Nanobody variants against a gammaproteobacterial anti-sigma factor antagonist

A helical aspartate, flanked by a proline and nearby leucines, sits beside a strand near the N-terminus of the target, an anti-sigma factor antagonist from Gammaproteobacteria. The binder is a nanobody modelled against this patch. All structures and effects described here come from computation, and none has been measured in an experiment.

Target sequence: MRYEISQQGNSTVLQVNEERFDAKLAPQFREVLETLTPDLSPNVVLDISNVKFMDSSGLGAVMGVYKMLRDKKIAVANAQKPVQDLFKLTRMDRLIKTYTSVDEALATAV

Starting nanobody: QVQLVESGGGLVQAGGSLRLSCAASGFTSVVFRSAWFRRAPGKEREFVAYIRWVSGSTEYTDSVKGRFTISRDHAKNTVSLQMNSLRPEDTAVYYCAKMTYMSSGPYWYWGQGTRVTVSA

Computed backbone of the complex, before any changes:
């Protein structure tokens, strides 16, 4: 999985640099987050600005990571319209806070 | 270009102390761990200590526990190794190492090393 990772204050930002978040990506995403876990900040922002498509495997991977990192605050930022609609339809937005930008997510995580 | 420059090495008598420092420049990715390794004459390079940048949690090799302390300075982006109660077997070249995450996983950058000699 292509990604970039950064830190600001008590927040870690993981940018997913893939266009399709599907069954092929899902296990790679889980593996990356498992590897990062010992080094993550208390607040984690998933920047999915590059993701154009997500299916049920992608949703399952995000939920799996949310449960794996239950001692942390996890948010999603920059979801494109199709992905936003999927989060709303499946009610994932009720469990994982979503923001229109990384800057908004970082400001609220204080 | 990433550069790691160690300082603070030298000659010291057994029982003495030294403080190593590592200055870093040229990183475009966030450093998540900083470490010290050492290579004694005729031996392989071995782990000494590391510190997680975010949490500040530390790990040490057994032979240095209680004698060496790794620390970080966020403002200066530096890592240091305080070496107390030095023994002749601590004689080695000490290397600073810093870890970033890349798409292929953890990636370590290495300094050129600083020589520590502990005389009996």
């Amino acid at each position: 999985m292509r990604y970039e990772i950064s830190q600001q204050g008590n927040s870690t930002v993981l940018q997913v640099n893939e266009e399709r978040f599907d069954a092929k990506l899902a296990p790679q995403f889980r593996e990356v987050l498992e590897t990062l876990t010992p080094d993550l900040s208390p607040n984690v922002v998933l920047d999915i600005s590059n993701v154009k498509f997500m299916d049920s495997s992608g949703l399952g991977a995000v939920m799996g990571v949310y449960k794996m990192l239950r001692d942390k605050k996890i948010a999603v930022a920059n979801a494109q319209k199709p992905v936003q609609d999927l989060f709303k339809l499946t009610r994932m937005d009720r469990l994982i806070k979503t923001y229109t930008s990384v800057d908004e997510a970082l400001a609220t995580a204080v | 270009q990433v550069q790691l420059v160690e300082s603070g090495g030298g000659l010291v008598q057994a029982g003495g102390s030294l403080r190593l420092s590592c200055a870093a420049s040229g990183f475009t990715s966030v450093v998540f761990r900083s470490a010290w390794f050492r290579r004694a004459p005729g031996k392989e390079r071995e782990f000494v200590a590391y510190i997680r940048w975010v949490s500040g949690s530390t790990e040490y090799t057994d032979s240095v526990k209680g004698r060496f302390t790794i620390s970080r300075d966020h403002a200066k982006n530096t890592v240091s190794l305080q070496m107390n109660s030095l023994r002749p077997e601590d004689t080695a070249v000490y290397y600073c190492a810093k870890m970033t995450y890349m798409s292929s996983g953890p990636y370590w950058y290495w300094g050129q090393g600083t020589r520590v000699t502990v005389s009996a």

Numbering runs sequentially along each chain and follows no antibody scheme. The aspartate is target D39, and the strand includes target Y3, I5, S6 and Q7. Each candidate makes one swap in the working design, meaning the best design so far, and is compared with it. At first this is the starting nanobody.

R52→Y, in CDR2, is predicted to be very harmful. The arginine rests against target P38 and forms a salt bridge with target D39, whereas the tyrosine candidate cannot be placed reliably on the target. Tyrosine can pack and donate a hydrogen bond, but it has no positive charge to offer the carboxylate, which is a likely cause.

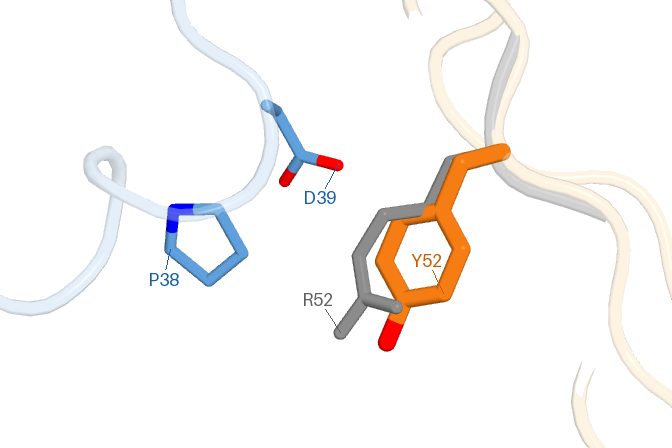
Close-up of R52→Y, with the old side chain in gray, the new one in orange, and target P38 and D39 in blue. The close-ups each come from a single predicted structure, whose polar contacts are dashed; the discussion ignores those that don't recur across predictions.

With Y101→I, in CDR3, predicted binding is greatly reduced. The tyrosine lies against target Y3, L36 and D39, and hydrogen bonds to D39 and the backbone of target T35. No dependable binding mode emerges with isoleucine, which stays hydrophobic but gives up both the broad ring and the hydroxyl.

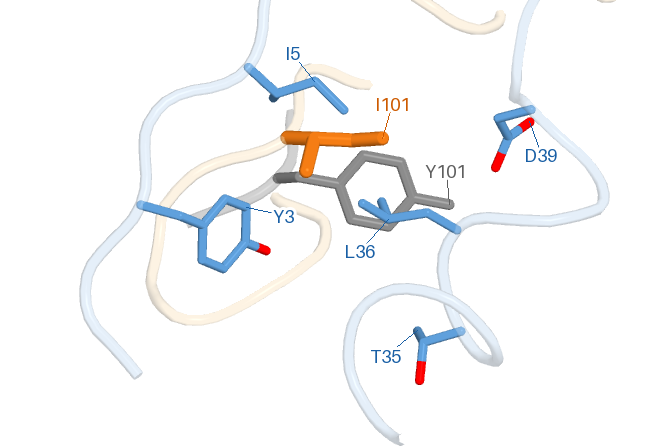
Y101→I, shown with target Y3, I5, T35, L36 and D39.

The CDR1 swap F32→Q comes out far behind in the prediction. Phenylalanine spans the two parts of the site, touching target I5 and Q7 on the strand and D39 on the helix. With glutamine, the nanobody's position becomes uncertain. A flexible, polar amide is probably a poor substitute for a flat, nonpolar ring in this space.

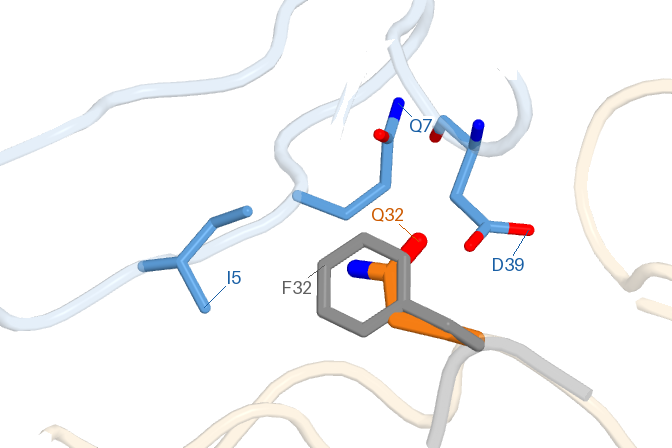
F32→Q beside target I5, Q7 and D39.

The candidate with V54→P, in CDR2, is expected to be a much weaker binder. Valine leans on S41 in a target loop, and the proline version yields no convincing complex. Proline restricts the backbone and removes its amide hydrogen, so it may distort CDR2 as well as alter that contact.

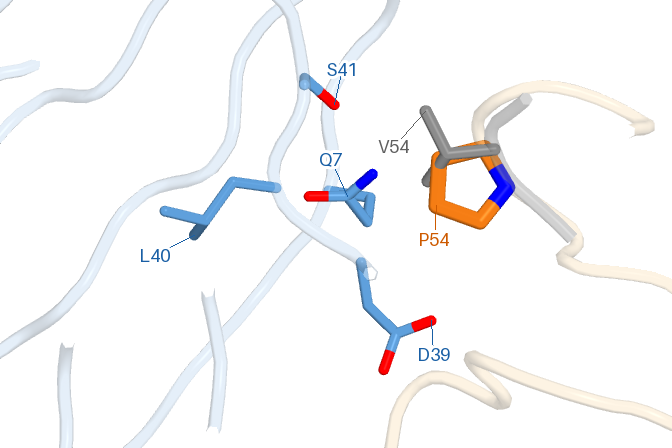
V54→P with target Q7, D39, L40 and S41.

R33→G, in CDR1, is predicted to be severely damaging. Like binder R52, this arginine forms a salt bridge with target D39, and it also lies against that residue. Glycine removes the charge and the packing surface together while loosening the loop, any of which could explain why the model finds no settled arrangement.

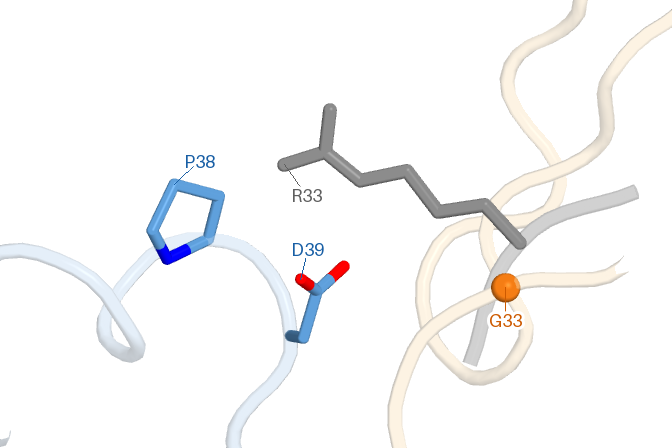
R33→G near target P38 and D39.

V54→K sharply reduces predicted binding. The compact valine next to target S41 gives way to a long, charged side chain, and the resulting complex is too uncertain for new contacts to be read. Taken with the proline result, this suggests that the position suits a small nonpolar residue with an ordinary backbone.

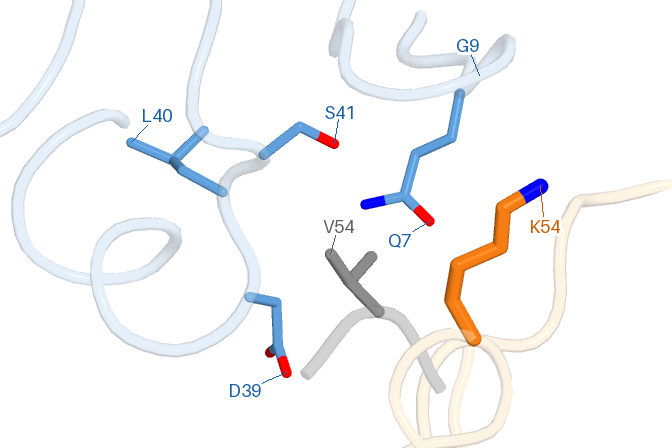
V54→K among target Q7, G9, D39, L40 and S41.

In CDR3, S103→I comes out behind in the prediction. The serine only grazes target M1, R2 and Y3, yet isoleucine leaves the nanobody without a well-defined placement. Such light contacts do not explain the loss, although a bulky, branched side chain may fit poorly so close to the target's N-terminus.

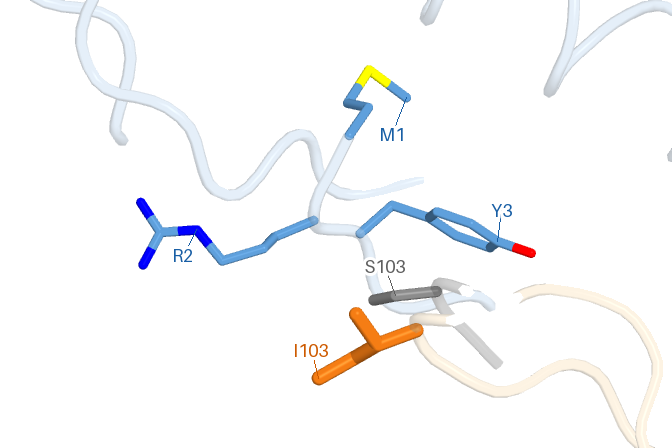
S103→I next to target M1, R2 and Y3.

S103→K is predicted to be harmful. Serine's glancing approach to the target's first residues is again replaced by an uncertain complex. Repulsion from target R2 is conceivable, but the uncharged isoleucine also falls behind, so added size or loss of the hydroxyl is the simpler inference.

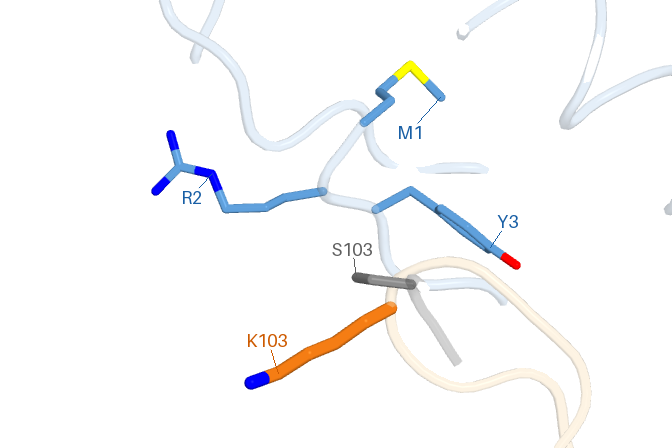
S103→K with target M1, R2 and Y3.

Y101→R is expected to give a far weaker binder. Arginine could in principle pair with target D39, but no trustworthy arrangement replaces the tyrosine's packing and hydrogen bonds. With binder R33 and R52 already at that carboxylate, more positive charge may be worth much less than a ring against target L36.

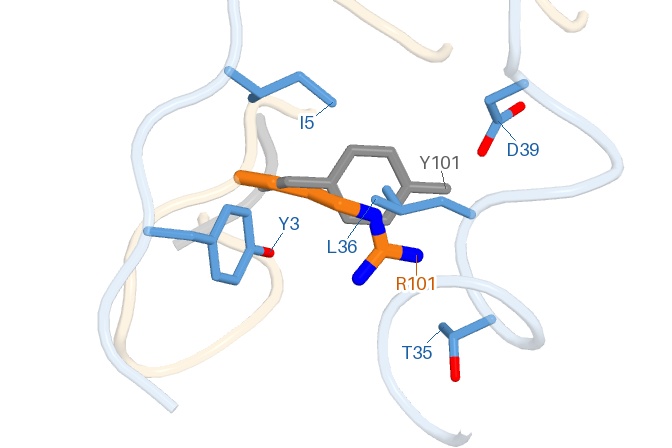
Y101→R, shown with target Y3, I5, T35, L36 and D39.

The R33→F candidate falls far behind in the prediction. Phenylalanine is large but cannot reproduce the salt bridge to target D39, and the candidate has no reliable placement. Since both glycine and a bulky ring fare badly, the positive charge is probably what matters here. The starting nanobody is still the working design.

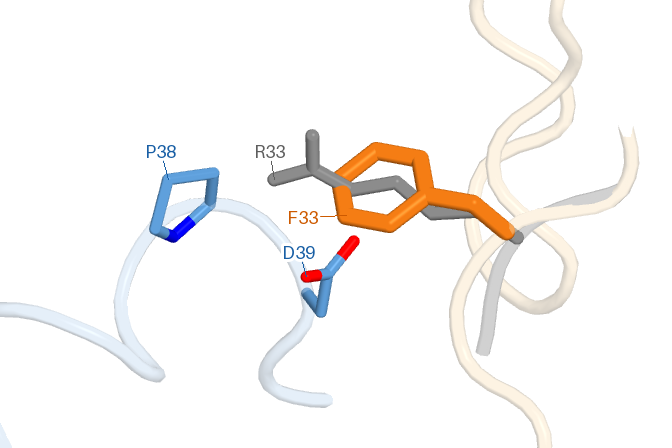
R33→F laid onto the earlier design's pose, with target P38 and D39.

Y107→I, in CDR3, is predicted to be helpful. Neither tyrosine nor isoleucine keeps up a contact with the target, so the interface offers no direct explanation. An effect on the shape or support of CDR3 is possible. The swap is carried forward into the working design.

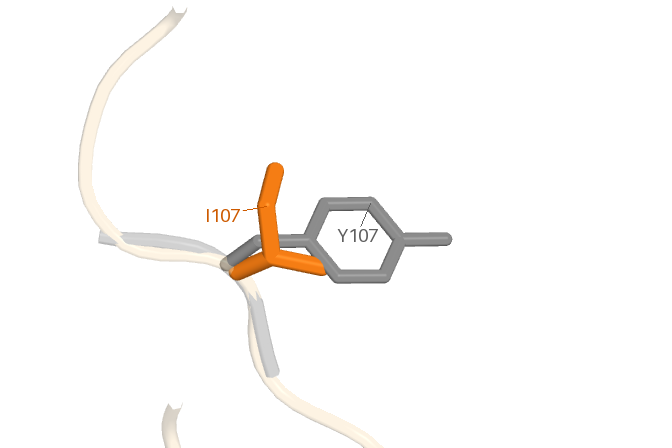
Close-up of Y107→I, with no target residue near enough to be drawn.

After M102→Y, also in CDR3, predicted binding is essentially unchanged. Both residues hydrogen bond to target Y3 through their own backbone, an interaction that needs no particular side chain. Elsewhere, binder V54 loses touch with target S41 and binder Y101 loses its bond to the backbone of target T35, with no evident net cost. The working design keeps M102.

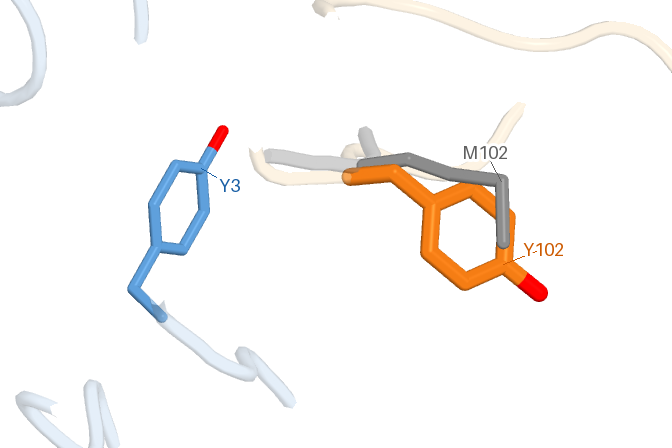
M102→Y beside target Y3.

Y101→V is predicted to be highly damaging. In the working design, the tyrosine packs against target L36 and D39 and hydrogen bonds to D39 and the T35 backbone. Valine is short and nonpolar, and gives no credible complex. Along with isoleucine and arginine, it points to a need for the ring and hydroxyl of tyrosine, though these swaps do not separate their roles.

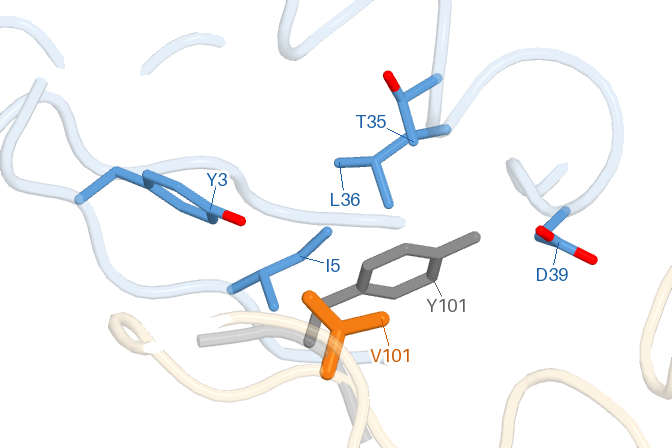
Y101→V with target Y3, I5, T35, L36 and D39.

V30→T, in CDR1, comes out ahead in the prediction. Threonine has nearly the shape of valine and preserves its packing against target S6 and Q7, while adding a hydrogen bond to the Q7 backbone. Meanwhile binder V54 gains contact with target Q7, and binder Y101 lets go of the target T35 backbone. The benefit plausibly comes from giving a polar backbone group on the strand a partner without adding bulk. T30 joins I107 in the working design.

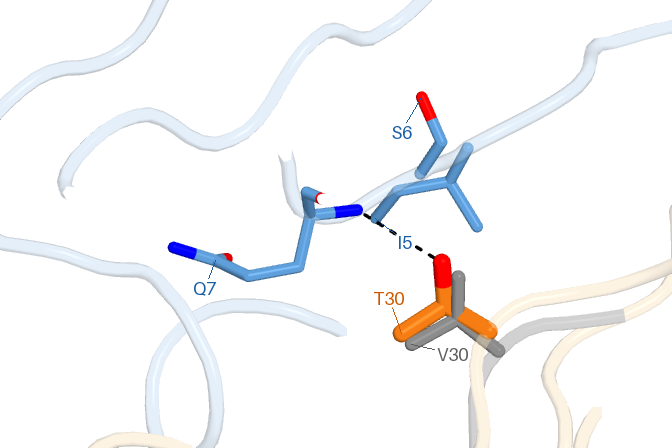
V30→T alongside target I5, S6 and Q7.

S103→M reduces predicted binding. In the working design, the serine now rests on target Y3 and hydrogen bonds to its backbone, while methionine merely brushes target R2 and Y3. Binder S104 picks up a contact with target Y3, but binder M102 loses its backbone bond to that residue and binder T30 no longer touches target S6. The longer side chain seems to disturb the close fit of CDR3 against the strand, and S103 is kept.

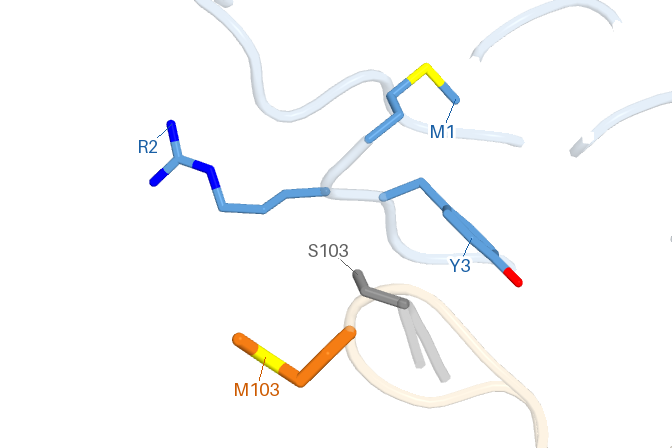
S103→M near target M1, R2 and Y3.

With V54→R, the nanobody is expected to be a weaker binder. Valine sits against target Q7 and S41, whereas arginine reaches to target N10, packing and hydrogen bonding there and also bonding to the backbone of target G9. Binder R52 gains a bond to the target P38 backbone, and binder T30 loses contact with target S6. The new polar interactions apparently do not repay the lost packing, perhaps because a long, charged side chain is costly to hold still and strip of water. V54 stays.

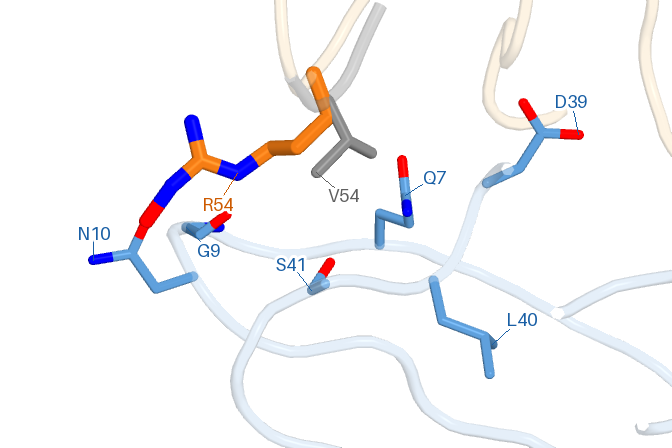
V54→R among target Q7, G9, N10, D39, L40 and S41.

M102→T is predicted to be harmless, leaving the candidate about level with the working design. The backbone hydrogen bond to target Y3 persists with threonine. That three such different residues as methionine, tyrosine and threonine perform alike suggests this position contributes mainly through its main chain. The swap is not carried forward.

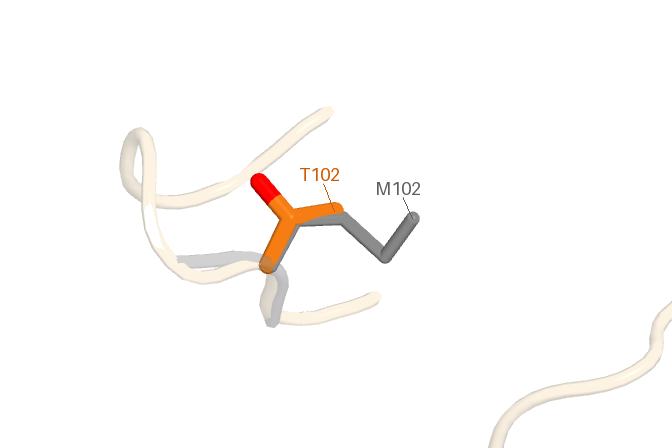
Close-up of M102→T, with no target residue close enough to appear.

W53→L, in CDR2, is predicted to be advantageous. The position lies between binder R52 and V54, but neither tryptophan nor leucine has a lasting contact with the target, so the contacts leave the gain unexplained. A smaller side chain might let the loop present its neighbours more comfortably. L53 enters the working design alongside T30 and I107.

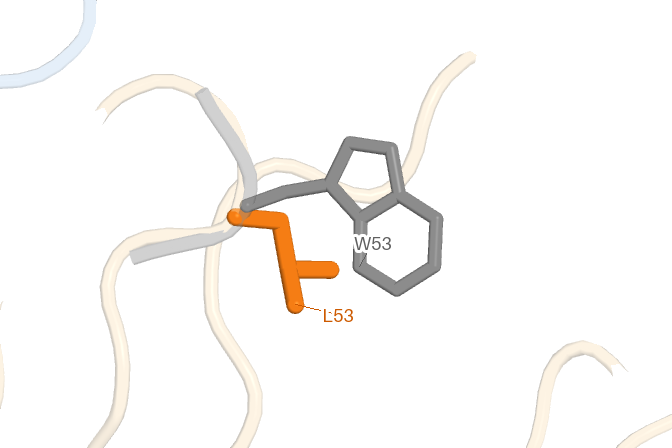
Close-up of W53→L, with no target residue within drawing range.

S103→M, now made in the design that carries L53, again comes out behind in the prediction. Serine hydrogen bonds to the backbone of target Y3, while methionine has no persistent contact with the target. Binder R52 gains packing against target P38, but binder M102 once more loses its backbone bond to target Y3. Losing the same bonds in both settings supports the idea that a small polar residue helps hold CDR3 against the strand. The working design retains S103.

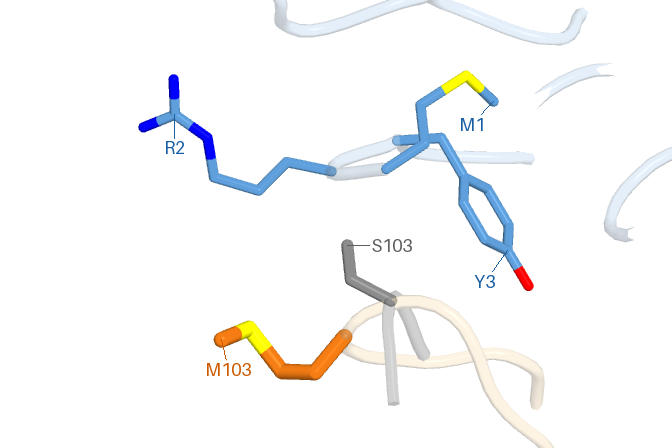
S103→M, shown with target M1, R2 and Y3.

The best design overall combines V30→T, W53→L and Y107→I. It comes out far ahead of the starting nanobody in the prediction, although its interface is modelled with only moderate confidence.

Final nanobody: QVQLVESGGGLVQAGGSLRLSCAASGFTSTVFRSAWFRRAPGKEREFVAYIRLVSGSTEYTDSVKGRFTISRDHAKNTVSLQMNSLRPEDTAVYYCAKMTYMSSGPIWYWGQGTRVTVSA

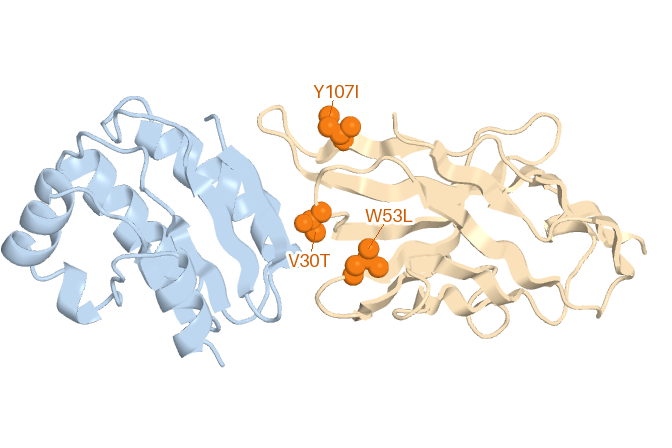
The whole final complex, with the target in pale blue, the nanobody in pale orange, and the side chains that differ from the start as orange spheres.

The predictions favor a binder that surrounds target D39 with positive charge and aromatic rings. Binder R33 and R52 supply the salt bridges, F32 spans the gap between helix and strand, and Y101 hydrogen bonds to target D39 while lying against target I5 and L36. Every replacement tried at these four positions is predicted to be very harmful.

Around that core, the predictions favor compact side chains: threonine at binder position 30 to bond with the target Q7 backbone, serine at 103 to bond with the target Y3 backbone, and valine at 54 against target Q7 and S41. Binder position 102 tolerates varied side chains, and leucine at 53 and isoleucine at 107 are preferred to the original aromatics for reasons the contacts do not show. The predictions argue against removing either arginine, giving up either ring in the core, putting proline or a long positive side chain at 54, and enlarging 103.